Replacements in a nanobody modelled against a COX assembly protein

The target is a COX assembly mitochondrial protein from Eurotiomycetes: MTTTNPRYNLRNPLPLSAAQEAEVKQLYYKRVRAYCAPEIKAFAECAVNRTVTATWVCRAQRLAMNSCMIEHAKPEEEDRAREEWFASHEERRRAKLEEQERVEKRREEVIRMMREDEQRKSEAKAKAAGKSS

The starting nanobody, numbered sequentially along the chain like the target: QVQLQESGGGLVQPGGSLRLSCAASGSDFELHEMGWYRQVPGKERELVATIPFVEVPIFADSARGRFTISRGNAKNTVYLQMNNLKPEDTAVYYCWSEGPGEDPEETWGQGTQVTVSS

Predicted starting complex, target first:
């Protein structure tokens, strides 16, 4: 009955906002780009070299890039990107909370140091007043 | 049927900017490569820029650094932002799309005129 995470279930995930769906899509594209990096580079290099004209000089490179991207652009890959998004989302949230905790501890440390300094000054002033004669 | 509709062309002074838009209708362009070609009368169409579905912009040398291409997949639209326009950029600009597959089908828009003149 109980899922592995009470806030979401990857088999039946909570609805994501449009911005979150865009983030998932970008992870998906990044994963496809990683598989096809050599083909993308080959086409980009051809396109930069003024041989990319209406004469189809770079057509072979473009088609190779397109074929690679289509081979890897499967629904299963988008599902993996979604899983990655959920995993990294929780990690980012935890890191943010830890950073907030570090900032608060630093703030408390500074306040304590300021209070200790004020106490030392007050004690020194009191001793000076008690010793004046 | 897949149809492409360009907009945003016009007359502009040298050094000016234009933003071309291309709206696609009738199909899901998520896996399509989208792009822009241009044609000066008497010459063949030449690539300006393309952007495959994974959003890695690819530019011809003449466009690199001055033009930006992006796509809004939710609106099935591709954009070409052209900055620092020069008289040699004067041409008819065609939106272009290539579908996925081993024998991909090309789709062309009707073209929009861009004129860079004082």
């Amino acid at each position: 009955m109980t899922t592995t995470n009470p806030r979401y279930n990857l088999r039946n995930p909570l609805p994501l906002s449009a911005a979150q769906e865009a983030e998932v899509k970008q992870l998906y594209y990044k994963r496809v780009r990683a598989y096809c990096a050599p083909e993308i580079k080959a086409f980009a290099e051809c396109a930069v070299n003024r041989t990319v004209t209406a004469t189809w000089v770079c057509r072979a490179q473009r088609l190779a890039m397109n074929s690679c991207m289509i081979e890897h652009a499967k629904p299963e890959e988008e599902d993996r990107a979604r899983e990655e998004w959920f995993a990294s989302h929780e990690e980012r949230r935890r890191a943010k909370l830890e950073e907030q905790e570090r900032v608060e501890k630093r703030r408390e440390e500074v306040i304590r140091m300021m209070r200790e300094d004020e106490q030392r000054k007050s004690e020194a002033k009191a001793k000076a007043a008690g010793k004046s004669s | 049927q897949v149809q492409l509709q360009e907009s945003g062309g016009g007359l502009v002074q040298p050094g000016g900017s234009l933003r071309l838009s291309c709206a696609a209708s009738g199909s899901d362009f998520e896996l399509h490569e989208m792009g822009w070609y241009r044609q000066v009368p008497g010459k063949e169409r030449e690539l300006v820029a393309t952007i495959p579905f994974v959003e890695v912009p690819i530019f011809a040398d003449s466009a690199r650094g001055r033009f930006t291409i992006s796509r809004g997949n939710a609106k099935n639209t591709v954009y070409l932002q052209m900055n620092n326009l020069k008289p040699e950029d004067t041409a008819v600009y065609y939106c272009w799309s290539e579908g996925p597959g081993e024998d991909p089908e090309e789709t062309w828009g009707q073209g929009t005129q861009v004129t860079v003149s004082s």

All structures and binding outcomes here come from computation, not measurement.

The first mutant replaces F to W at position 59 and G to T at position 101. Binder F59 grazes target A47 and V48, and G101 grazes target I70. What the pair does, basically, is reduce predicted binding. No reliable pose emerges, and such light contacts do not explain why.

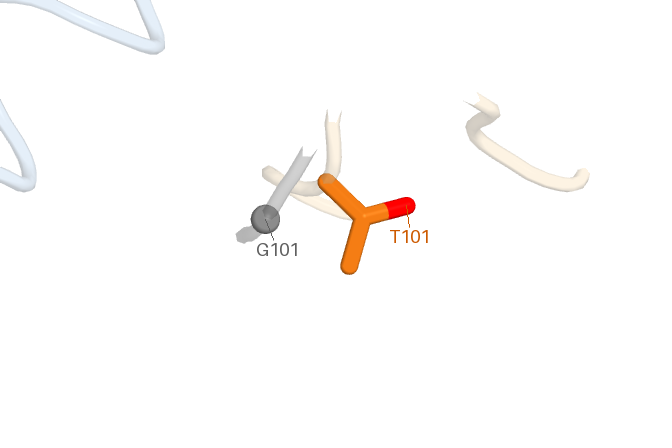
G to T at position 101, with no target residue near enough to draw; close-ups show old side chains in gray, new ones in orange and target residues in blue. The close-ups each come from a single predicted structure, whose polar contacts are dashed; the text goes by what most predictions agree on, which may be fewer bonds.

The next replacement is E to Y at position 98, in CDR3, where the glutamate forms a salt bridge with target R62. This mutant is predicted to outperform the parent sequence, and takes its place. Y98 rests against target R62 and L63, while R62 gains a salt bridge from binder E33 and a hydrogen bond from binder Y37. The ring probably adds packing while its neighbors satisfy the arginine.

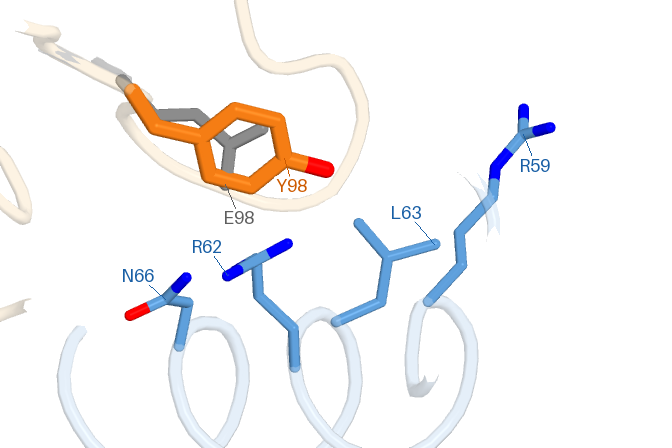
E to Y at position 98, with target R59, R62, L63 and N66.

Binder V54, in CDR2, nestles among target Y29, V32, R33 and M69, with a backbone hydrogen bond to R33. Should the binder carry V to T at position 54, its predicted affinity falls sharply, and no dependable pose remains. Threonine is about valine's size, so the likely cost is a hydroxyl in a largely nonpolar patch.

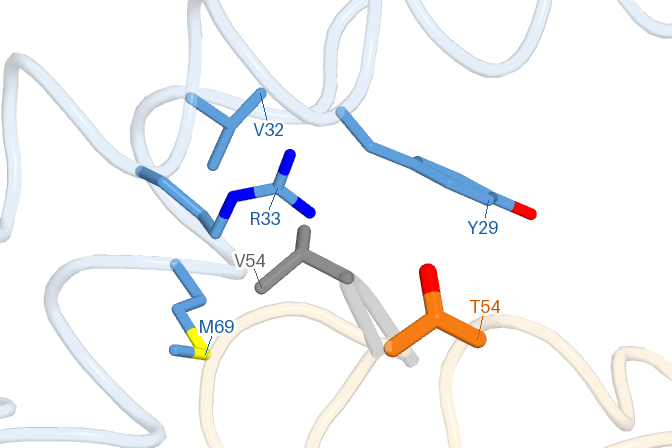
V to T at position 54, laid onto the parent pose, with target Y29, V32, R33 and M69.

Next come V to A at position 54, E to D at 55 and I to M at 58. Binder V54 fills that same patch, E55 hydrogen bonds to target Q26 and leans on Y29, and I58 lies against target F43, A44 and M65. Compared with the parent sequence, the trio is predicted to reduce affinity greatly, leaving no credible pose. Shorter side chains at 54 and 55 may fall short of their partners, but the three effects cannot be separated.

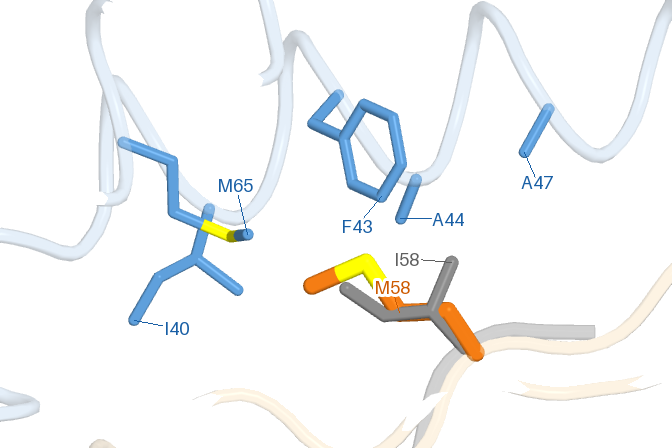
I to M at position 58, laid onto the parent pose, with target I40, F43, A44, A47 and M65.

I to W at position 58 changes only the residue lying against target F43, A44 and M65. What this does is cut predicted binding severely. The complex no longer settles, perhaps because the broad indole cannot reproduce isoleucine's fit against the helix.

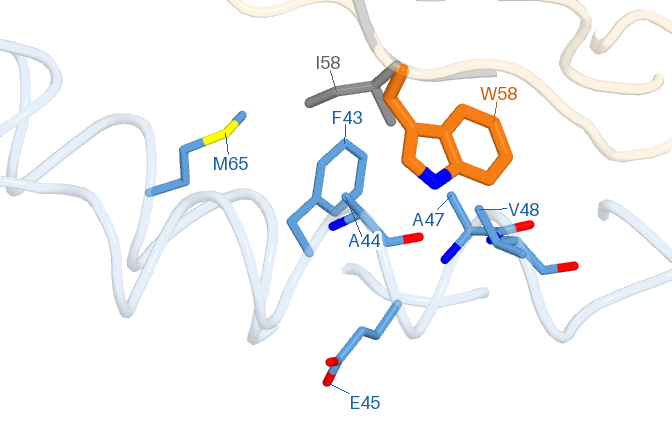
I to W at position 58, laid onto the parent pose, with target F43, A44, A47, V48 and M65.

Another mutant combines G to D at position 101 with E to D at 102. Binder G101 skims target S67 and I70, and E102 has no lasting partner. This binder underperforms the parent sequence in predicted binding. D102 meets target L63, which D101 only brushes, and binder I58, N73 and P104 lose contacts with target M65, Y29 and L63, respectively. The aspartates seem to disturb the fit without finding a charged partner.

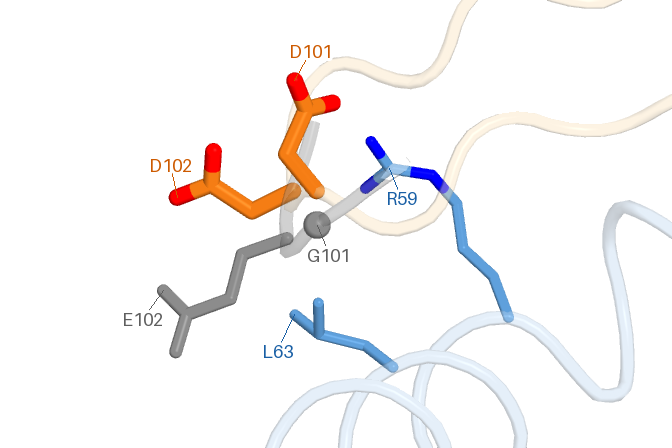
G to D at position 101 and E to D at 102, with the old binder laid onto the new pose beside target R59 and L63.

In CDR2, binder P52 touches target M69, and V56 touches target R33 and I40. Should the binder carry P to N at position 52 and V to A at 56, its predicted affinity rises, so this becomes the parent sequence. Both positions keep their partners, but the pose shifts. Framework Y37 now meets target V52, and framework E44 hydrogen bonds to target T51, while hydrogen bonds to target N66 and R62 and the I58 contact with target M65 disappear. A more flexible, less bulky loop may permit this reseating, though neither replacement is tested alone.

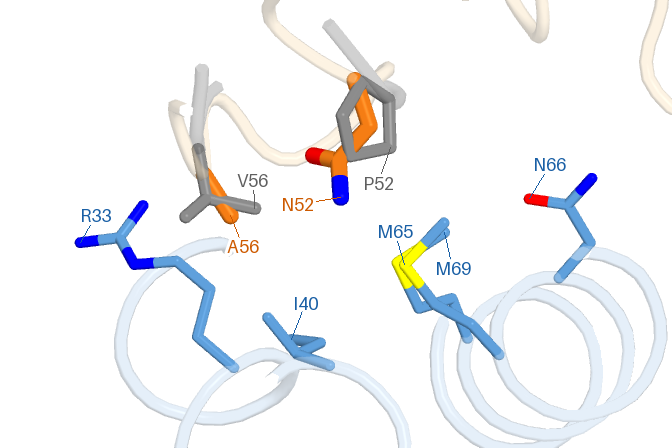
P to N at position 52 and V to A at 56, with target R33, I40, M65, N66 and M69.

I to M at position 58 now accompanies E to F at 102. Binder I58 sits on target F43 and A44, and E102 on target L63. Relative to the parent sequence, the pair is predicted to weaken affinity greatly, and yields no trustworthy pose. Methionine may lack the branched shape this spot favors, though F102 could also be responsible.

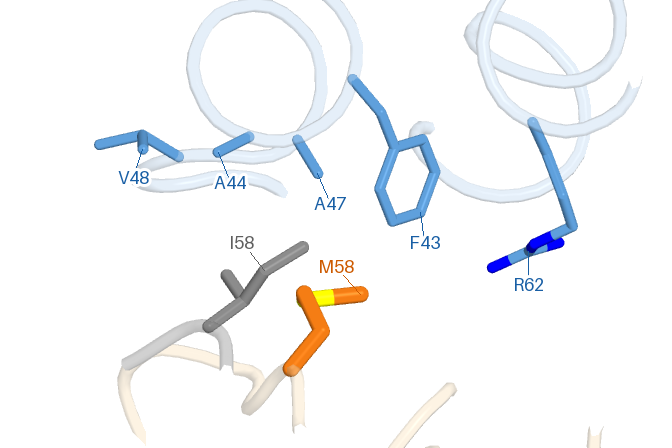
I to M at position 58, with target F43, A44, A47, V48 and R62.

The next mutant has I to V at position 58, beside target F43 and A44, and E to G at 106, which scarcely reaches target T55. Their effect is a steep drop in predicted binding, with no reliable pose. Valine may be too short here, or glycine may loosen CDR3.

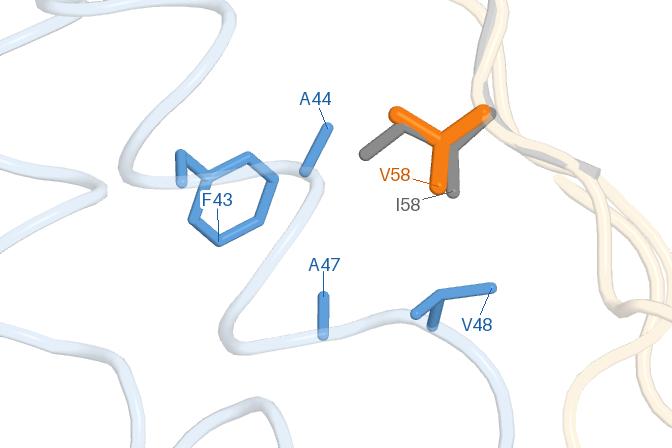
I to V at position 58, laid onto the parent pose, with target F43, A44, A47 and V48.

E to L at position 55 is paired with E to D at 102. Binder E55 hydrogen bonds to target Q26 and contacts Y29, while E102 contacts target L63. This mutant falls far below the parent sequence in predicted binding and has no convincing pose. Leucine's side chain cannot hydrogen bond to Q26, a plausible cause, although D102 may contribute.

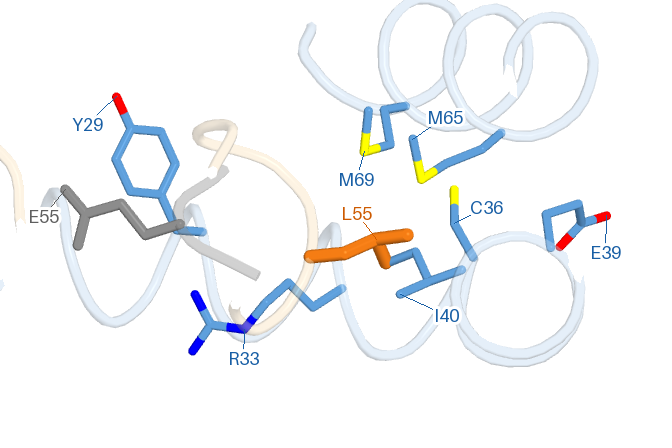
E to L at position 55, laid onto the parent pose, with target Y29, R33, I40 and M69.

Binder Y98 now lies against target T55 and R62. Should the binder revert, with Y to E at position 98, its predicted affinity holds about steady, and the parent sequence stays. E98 forms a salt bridge with R62, binder E102 gains a backbone hydrogen bond to target R59, and binder E33 stops packing against R62. In this pose, charge pairing apparently substitutes for ring packing.

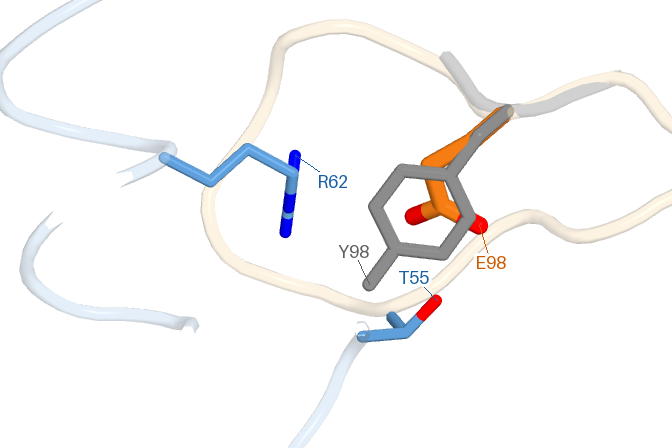
Y to E at position 98, with target T55 and R62.

Next are E to M at position 33, V to I at 54 and A to V at 56. Binder E33, in CDR1, forms a salt bridge with target R62, V54 occupies the patch at target Y29, V32, R33 and M69, and A56 touches target R33 and I40. The set is predicted to roughly preserve affinity, and is not kept. M33 meets target F43, I54 and V56 retain their packing partners without the backbone bond at 54, and binder Y98 and G101 gain hydrogen bonds to target T55 and R62, respectively. Isoleucine probably fits because it remains branched and nonpolar.

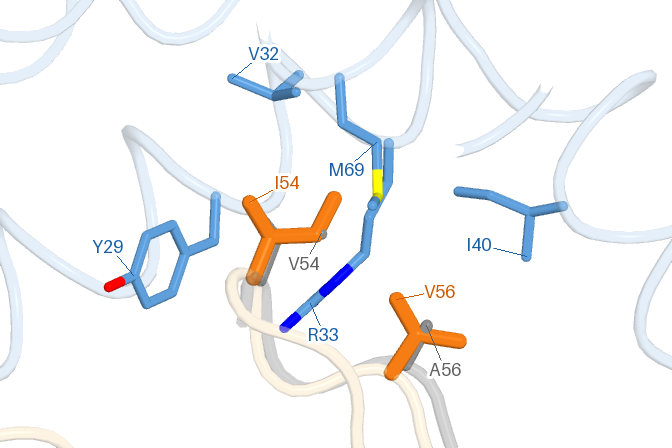
V to I at position 54 and A to V at 56, with target Y29, V32, R33, I40 and M69.

E to M at position 33 then joins G to D at 101 and E to D at 102. Binder E33 pairs with target R62, G101 has no consistent contact, and E102 touches target L63. What the three do is boost predicted binding, giving a new parent sequence. M33 packs against target F43, and D102 has no stable partner. D101 takes over the R62 salt bridge, hydrogen bonds to target N66 and contacts L63. The same aspartates hurt earlier, so their value probably depends on the shifted pose or on M33 freeing the arginine.

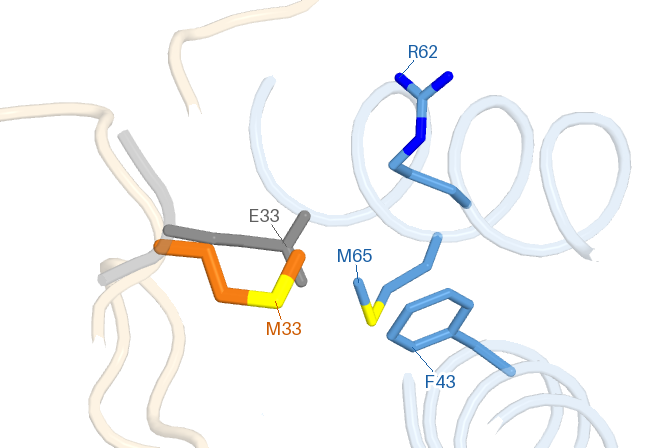
E to M at position 33, with target F43, R62 and M65.

E to K at position 30 and H to F at 32 alter CDR1 residues that make no regular target contact. This mutant about matches the parent sequence in predicted binding and is set aside. Neither new residue engages the target, which likely explains the indifference.

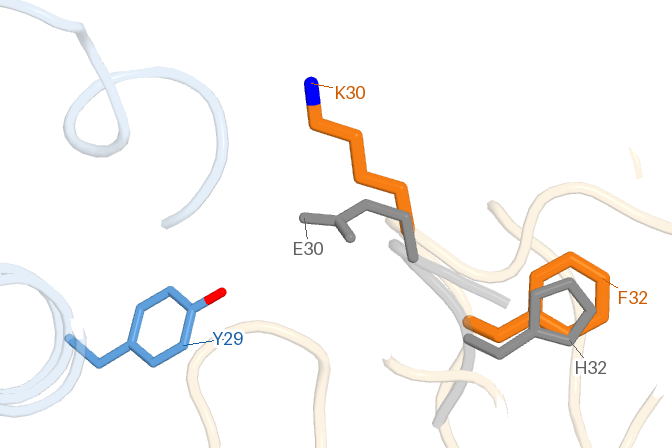
E to K at position 30 and H to F at 32, with target Y29.

Binder E55 holds target Q26 and Y29, and D101 holds target R62, L63 and N66. Should the binder carry E to Y at position 55 and D to V at 101, its predicted affinity falls. The pose moves, putting Y55 on target I40 and A44 and V101 on target M69 and I70. Binder D28 and E30 pick up target Y29 and Q26, but binder N52 and F53 leave target M69, and binder E44 loses its hydrogen bond to target T51. The new contacts apparently do not make up for two lost polar anchors.

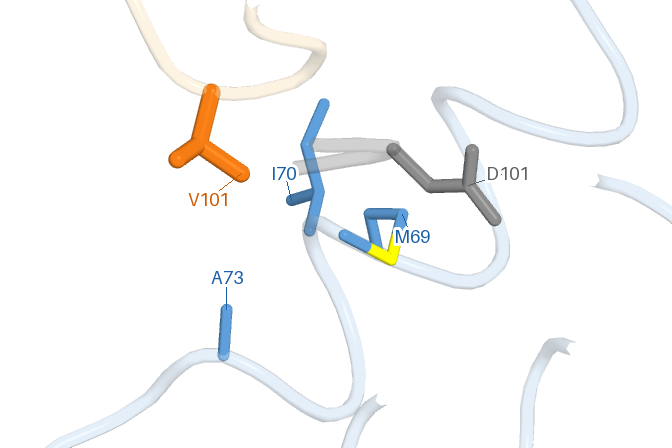
D to V at position 101, with the old binder laid onto the new pose beside target M69, I70 and A73.

V to R at position 54 comes with A to Y at 56. Binder V54 sits among target Y29, V32, R33 and M69, and A56 against target R33 and I40. Compared with the parent sequence, the pair is predicted to reduce affinity drastically, with no dependable pose. Both residues may crowd the site, and arginine brings a like charge near target R33.

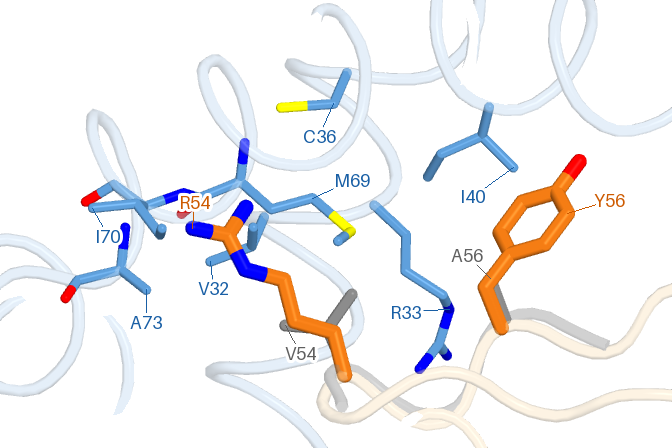
V to R at position 54 and A to Y at 56, laid onto the parent pose, with target V32, R33, I40 and M69.

The best design carries M33, N52, A56, Y98, D101 and D102. It has a confidently modelled interface and is predicted to bind far better than the start: QVQLQESGGGLVQPGGSLRLSCAASGSDFELHMMGWYRQVPGKERELVATINFVEAPIFADSARGRFTISRGNAKNTVYLQMNNLKPEDTAVYYCWSYGPDDDPEETWGQGTQVTVSS

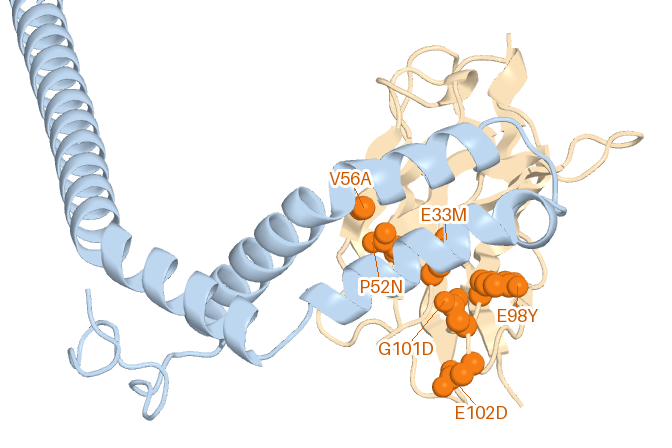
The final complex, with the target pale blue, the binder pale orange and side chains that differ from the start as orange spheres.

The predictions favor a closely fitted CDR2 against this target's helices. Binder position 54 suits valine, or possibly isoleucine, among target Y29, V32, R33 and M69. Position 56 suits a small nonpolar residue, 58 isoleucine against target F43 and A44, and 55 glutamate reaching target Q26. Target R62 favors an acidic partner, here binder D101, with Y98 packed alongside and M33 on target F43. Framework Y37, E44, R45, L47, D61 and W108 extend the interface along the target loop from N49 to V52. The clearest things to avoid are threonine at 54 and tryptophan at 58. Every other mutant altering 55 or 58 also lowers predicted binding, though always alongside other replacements.